Engineer: The target is a bacterial ArsC family transcriptional regulator, and the binder is a nanobody.

Target sequence: MKLYHYPKCSTCKQAIKFLRERGADAQLINIVEQTPSAQELEQMLAIYNGNIKKLFNTSGIQYRELAIKDRLPALSTQQAIELLVNNGMLIKRPFLLLGGNSQVKGAVGFKPEEWSELLV

Starting nanobody: QVQLQESGGGLVQAGGSLRLSCAASGYSLGDKYAGWYRQAPGKEREFVAAIERYDRTSYADSVKGRFTISRDNAKNTVYLQMNSLKPEDTAVYYCAAPFEGLRFTLYWGQGTQVTVSS

Where is the site?

Analyst: It spans the target's helical stretch around Q43 to I47, the N49 loop, the Q103 to A107 strand, and helices bearing Q78 and E114. Numbering is sequential along each chain, not by an antibody scheme. All structures and binding effects here are computed, not measured.

Engineer: Does Y33D, in CDR1, show enhanced affinity over the starting design?

Analyst: No, predicted affinity is greatly diminished. Y33 rests against the target's A46, N49 and G50, with a backbone hydrogen bond to N49. Aspartate gives no reliable pose, perhaps because a short, charged group cannot replace the ring.

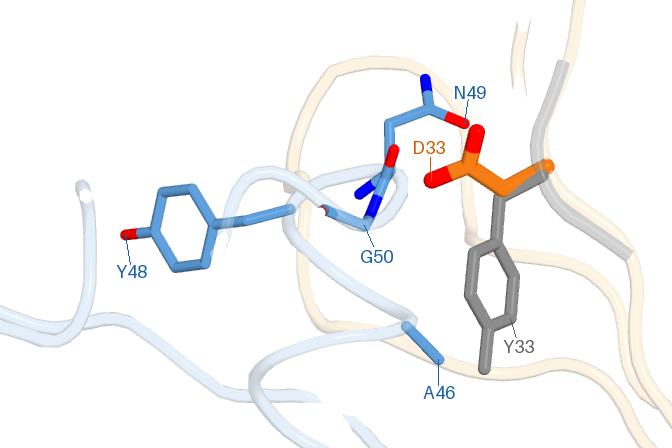
Y33D overlaid on the earlier pose near target A46, N49 and G50, with the old side chain gray, the new orange and target residues blue. Throughout, dashed lines are the polar contacts of just the one model drawn; the text goes by what most predictions agree on, which may be fewer bonds.

Engineer: How does Y59D, in CDR2, change affinity?

Analyst: It probably leaves it about unchanged. Y59 only grazes target Q78, so little is lost when aspartate makes no lasting contact.

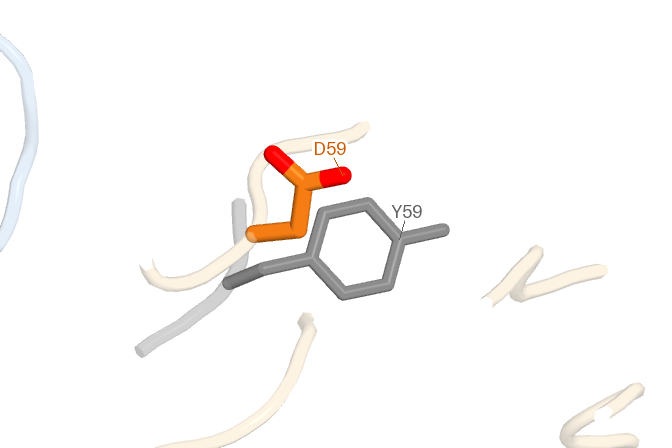
Y59D, with no target residue close enough to draw.

Engineer: How would you characterise the impact of F104A, in CDR3, on the bound state?

Analyst: The modelled bound state is strongly destabilised. F104 lies against target A107, E114 and L118 and pairs backbones with G106. Alanine yields no dependable pose, presumably leaving too much space empty.

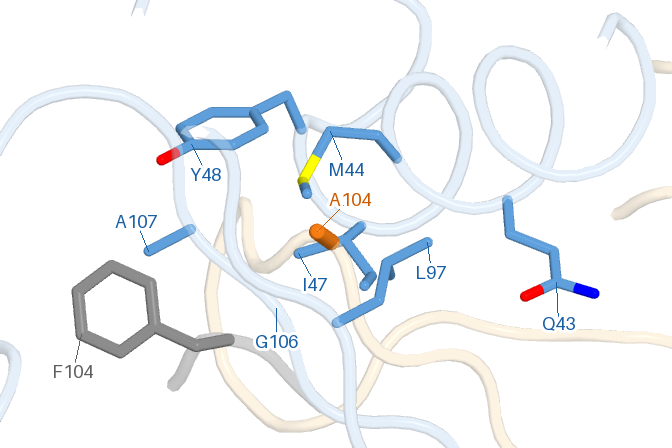
F104A overlaid on the earlier pose near target I47, G106 and A107.

Engineer: Can you tell me whether T105Q, next along, damages the interface?

Analyst: Yes, binding likely suffers badly. T105 sits against Q103 and K105 on the target strand, whereas glutamine leaves the pose uncertain. Threonine's branched shape favors extended backbones and may support the strand pairing.

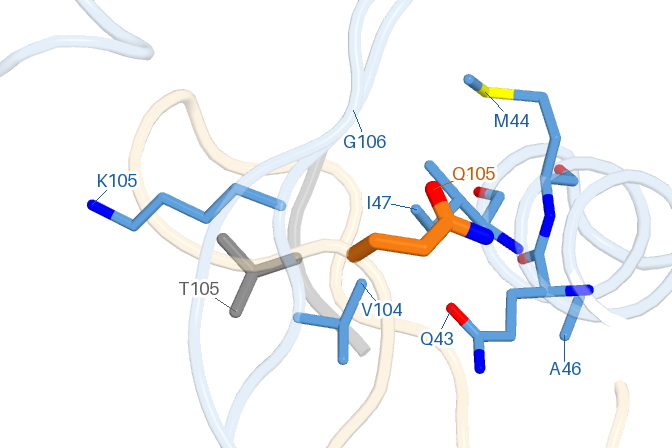
T105Q overlaid on the earlier pose near target V104, K105 and G106.

Engineer: True or false: Y33K would cost the binder some binding.

Analyst: True, much of the predicted binding is lost, along with any clear pose. Since both charges fare poorly, the missing ring against target A46 and G50 may matter more than the sign of the charge.

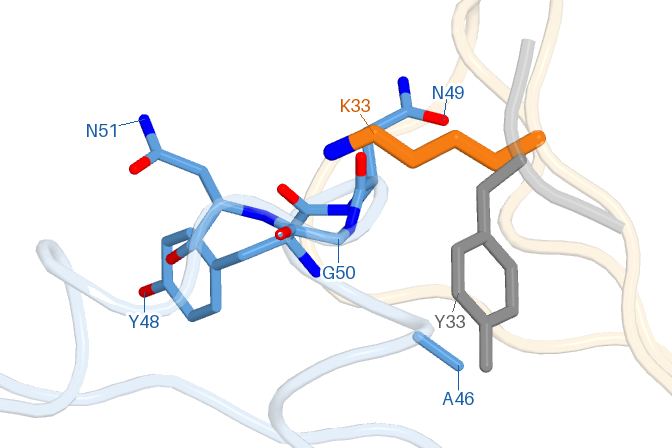
Y33K overlaid on the earlier pose near target A46, N49 and G50.

Engineer: Is binding gained or reduced with L106R, in CDR3?

Analyst: Sharply reduced, by prediction. L106 nestles against target Q43, A46 and I47 while its backbone bonds to V104. Arginine finds no convincing pose, plausibly because this largely nonpolar patch ill suits a long, charged side chain.

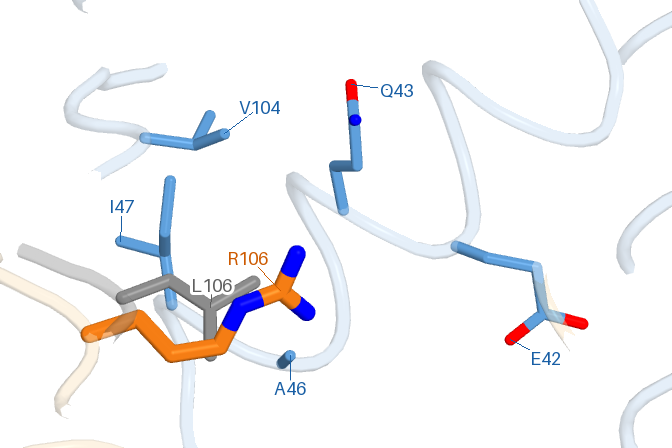
L106R near target Q43, A46, I47 and V104.

Engineer: Does L106M enhance affinity over the incumbent?

Analyst: No, computed affinity falls steeply and the pose is unresolved. Methionine is hydrophobic too, so the fit against target A46 and I47 seems to depend on leucine's branched shape.

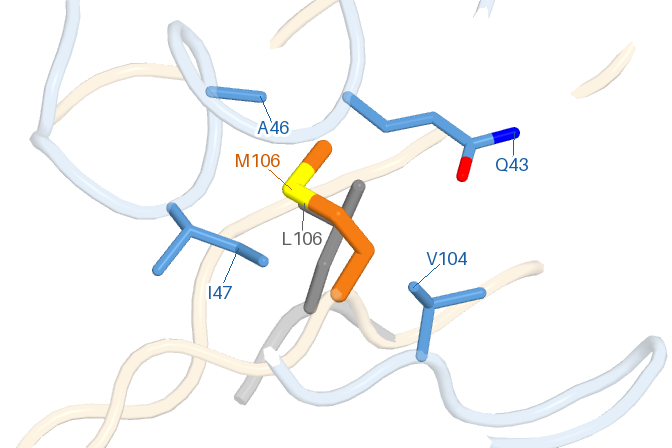
L106M overlaid on the earlier pose near target Q43, A46 and I47.

Engineer: How does L106Y change affinity?

Analyst: It probably lowers it greatly. No trustworthy pose emerges, and the ring may be too bulky for leucine's place between the target's helix and strand.

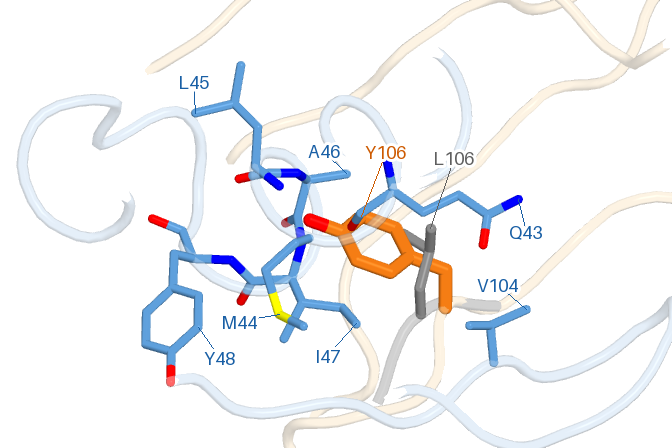
L106Y overlaid on the earlier pose near target A46, I47 and V104.

Engineer: What does Y107H, at the end of CDR3, do to the bound state?

Analyst: It is predicted to be essentially unaltered. Y107 leans on target Q103, while histidine only brushes S102 and Q103. Backbone hydrogen bonds appear from binder F47 to target Q39 and binder Y59 to target Q78, possibly compensating.

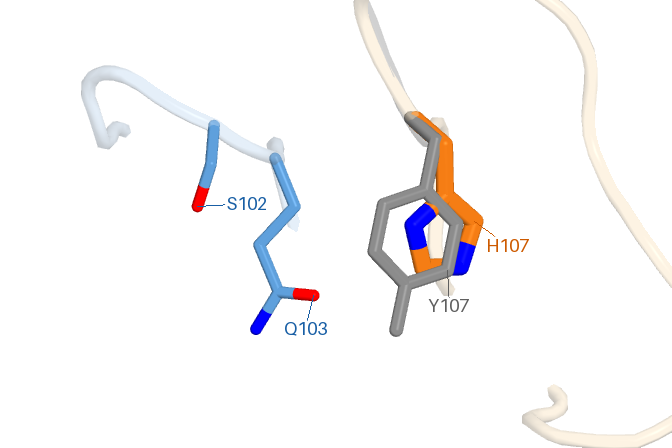
Y107H beside target S102 and Q103.

Engineer: Does S58L, in CDR2, damage the interface?

Analyst: Yes, binding likely suffers severely. Serine just skims target T77, yet leucine gives no credible pose. That faint contact explains little, though a larger nonpolar group may not suit these polar surroundings.

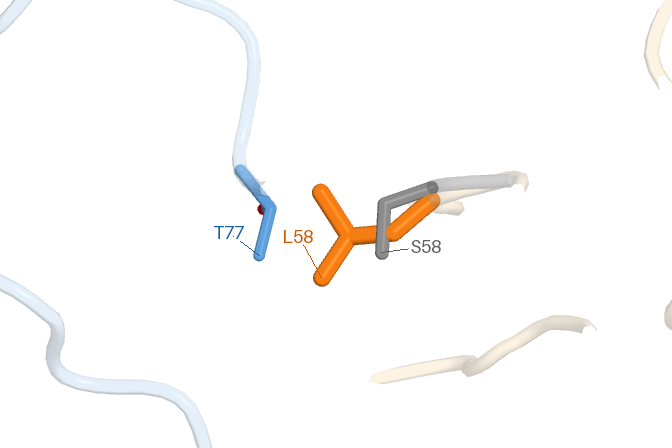
S58L overlaid on the earlier pose near target T77.

Engineer: True or false: Y59G would cost some binding.

Analyst: False; predicted binding is retained. Glycine grazes target Q78 as tyrosine does, and binder Y107 adds a hydrogen bond to target Q103. The side chain at 59 appears dispensable.

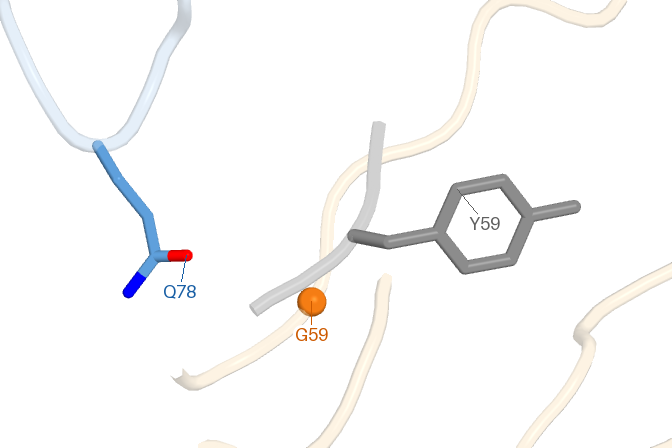
Y59G beside target Q78.

Engineer: Is binding gained or reduced with L106P?

Analyst: It is expected to be heavily reduced, with no settled pose. Proline lacks leucine's reach and the backbone NH, so it may disrupt both the packing and the pairing with target V104.

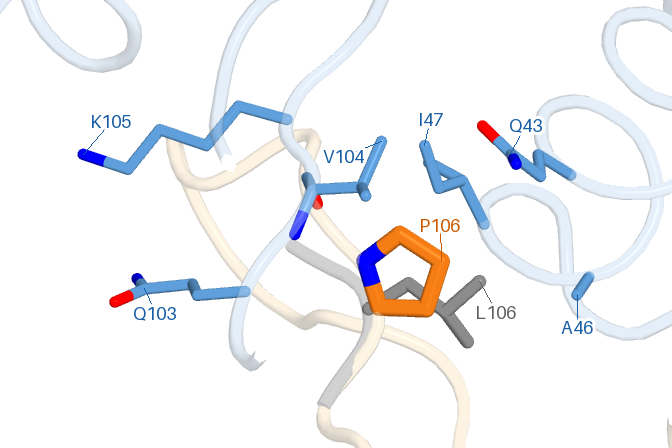
L106P overlaid on the earlier pose near target A46, I47 and V104.

Engineer: Does S58N show enhanced affinity over the incumbent?

Analyst: Yes, predicted affinity is enhanced, and this variant becomes the incumbent. Where serine hardly reaches target T77, asparagine sits against it and hydrogen-bonds to E42. Binder F47 also gains a backbone bond to target Q39. A small amide seems to suit this polar edge.

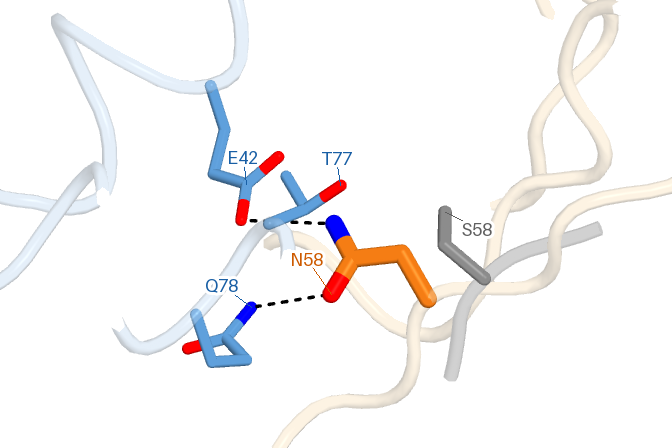
S58N near target E42, T77 and Q78.

Engineer: How does F99P, in CDR3, change affinity?

Analyst: It probably raises it, so the incumbent now carries S58N+F99P. Neither side chain keeps contact with the target, so contacts do not explain the gain. Proline might stiffen the loop in a useful shape.

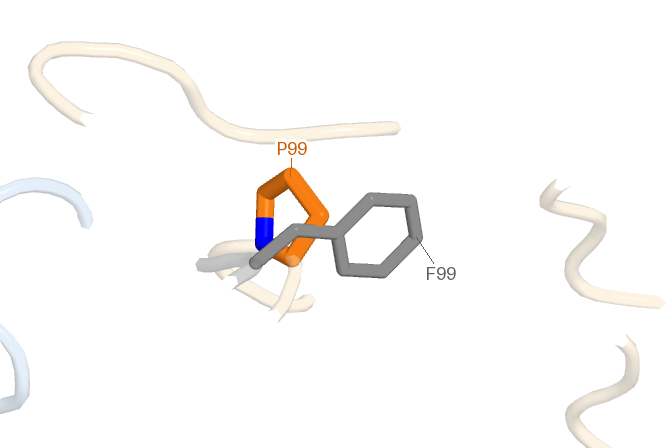
F99P, with no target residue close enough to draw.

Engineer: How would you characterise the impact of F104Q?

Analyst: The modelled bound state is about as stable, so the incumbent stays. Glutamine keeps the backbone pairing with target G106 and the contacts with E114 and L118, touches I47, and adds hydrogen bonds to Y48 and the G106 backbone. Binder R45 engages target N101, but binder R103 loses its salt bridges to E114 and E117, and Y107 leaves target Q103. The changes may cancel. Unlike alanine, glutamine seems large enough for the space.

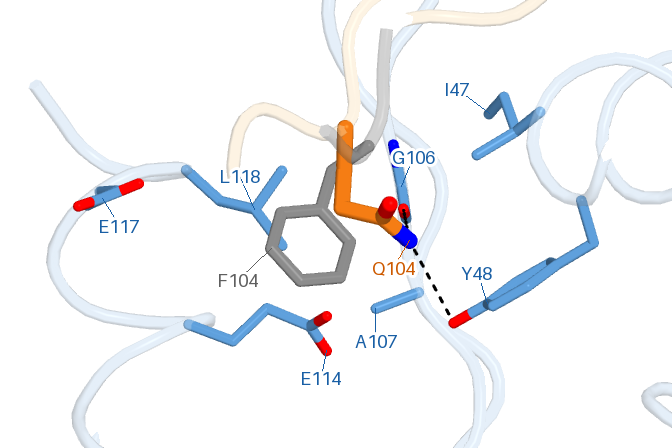
F104Q among target I47, Y48, G106, E114 and L118.

Engineer: Does N58Y damage the interface?

Analyst: Yes, binding likely suffers greatly. In the incumbent, N58 rests on target T77, while tyrosine leaves the pose in doubt. Together with leucine's result, this suggests little tolerance for bulky, hydrophobic groups.

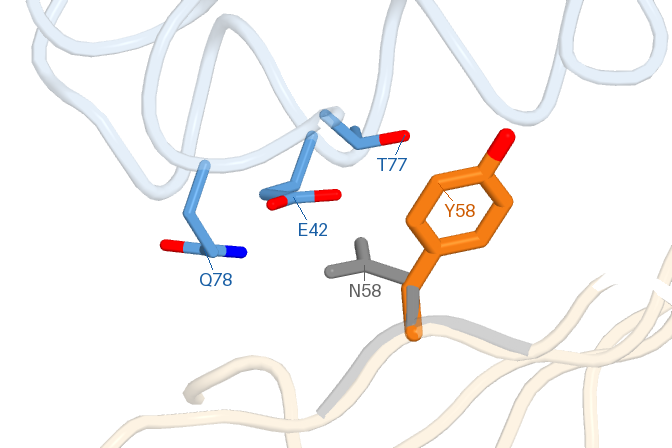
N58Y overlaid on the earlier pose near target E42, T77 and Q78.

Engineer: True or false: L106K would cost some binding.

Analyst: True, the predicted loss is large. The incumbent's L106 contacts target A46 and pairs backbones with V104, but lysine gives no secure pose. Like arginine, it probably brings the wrong shape and an unwelcome charge.

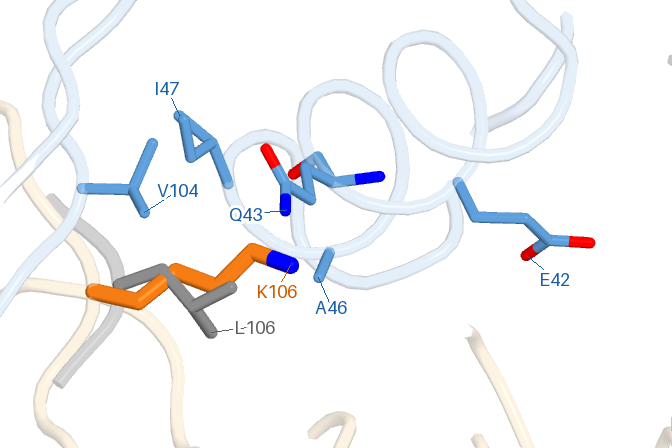
L106K overlaid on the earlier pose near target Q43, A46 and V104.

Engineer: Is binding gained or reduced with K32G, in CDR1?

Analyst: Gained, in the prediction, and K32G joins the incumbent. Lysine presses on target N49, which glycine scarcely meets. Binder Y33 gains contact with target G50, P98 with A46, and D61 forms a backbone bond to Q78. Binder F47 loses its bond to target Q39, and W108 its contacts with Q103 and V104. Removing the side chain may let the neighbouring loops settle closer.

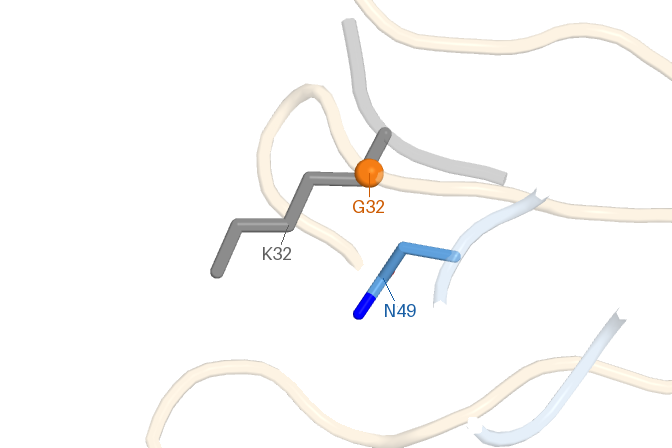
K32G beside target N49.

Engineer: Does Y33L enhance affinity over the incumbent?

Analyst: No, predicted affinity is much diminished. Leucine still touches target A46 and N49, but loses G50 and the backbone bond to N49. Binder P98 also leaves target A46, and a new backbone bond from binder F47 to target E42 apparently cannot compensate. Hydrophobicity alone seems no substitute for the ring.

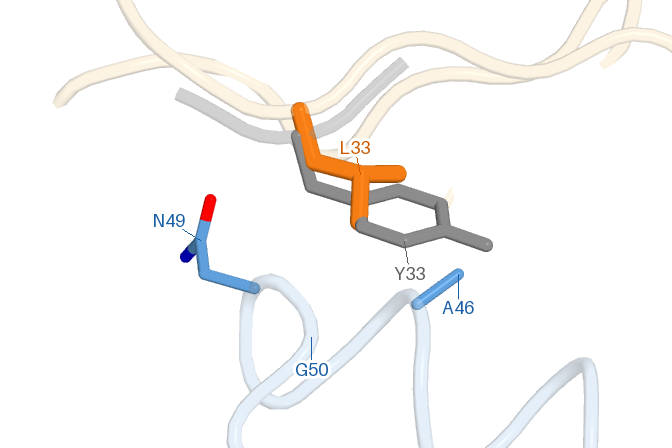
Y33L near target A46, N49 and G50.

Engineer: Which design is best overall?

Analyst: K32G+S58N+F99P, which has a confident modelled interface and is predicted to bind far better than the start.

Final nanobody: QVQLQESGGGLVQAGGSLRLSCAASGYSLGDGYAGWYRQAPGKEREFVAAIERYDRTNYADSVKGRFTISRDNAKNTVYLQMNSLKPEDTAVYYCAAPPEGLRFTLYWGQGTQVTVSS

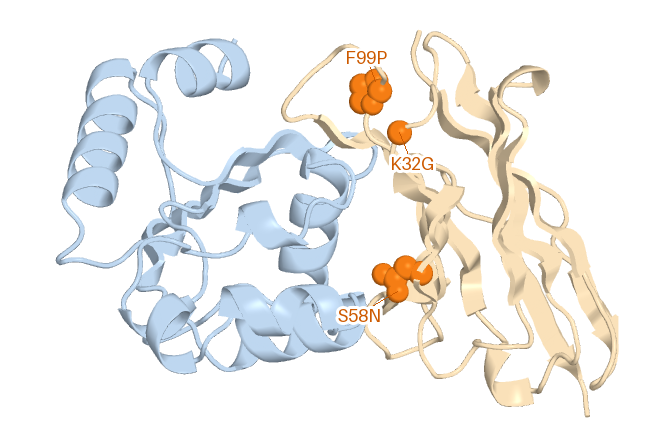
The final complex, with the target pale blue, the binder pale orange and mutated side chains as orange spheres.

Engineer: What does this target want from a binder?

Analyst: The predictions favor backbone pairing from binder F104, L106 and W108 to target G106, V104 and S102. They favor leucine at binder position 106 against the target helix, threonine at 105, and tyrosine at 33 against target A46 to G50. Position 104 takes phenylalanine or glutamine, and binder R103 forms salt bridges with target E114 and E117, though its role is not isolated.

Around that core, they favor a small polar asparagine at 58, glycine at 32 and proline at 99, while 59 and 107 tolerate the changes tried. They argue against replacing L106 or Y33, shrinking 104 to alanine, glutamine at 105, and hydrophobic bulk at 58.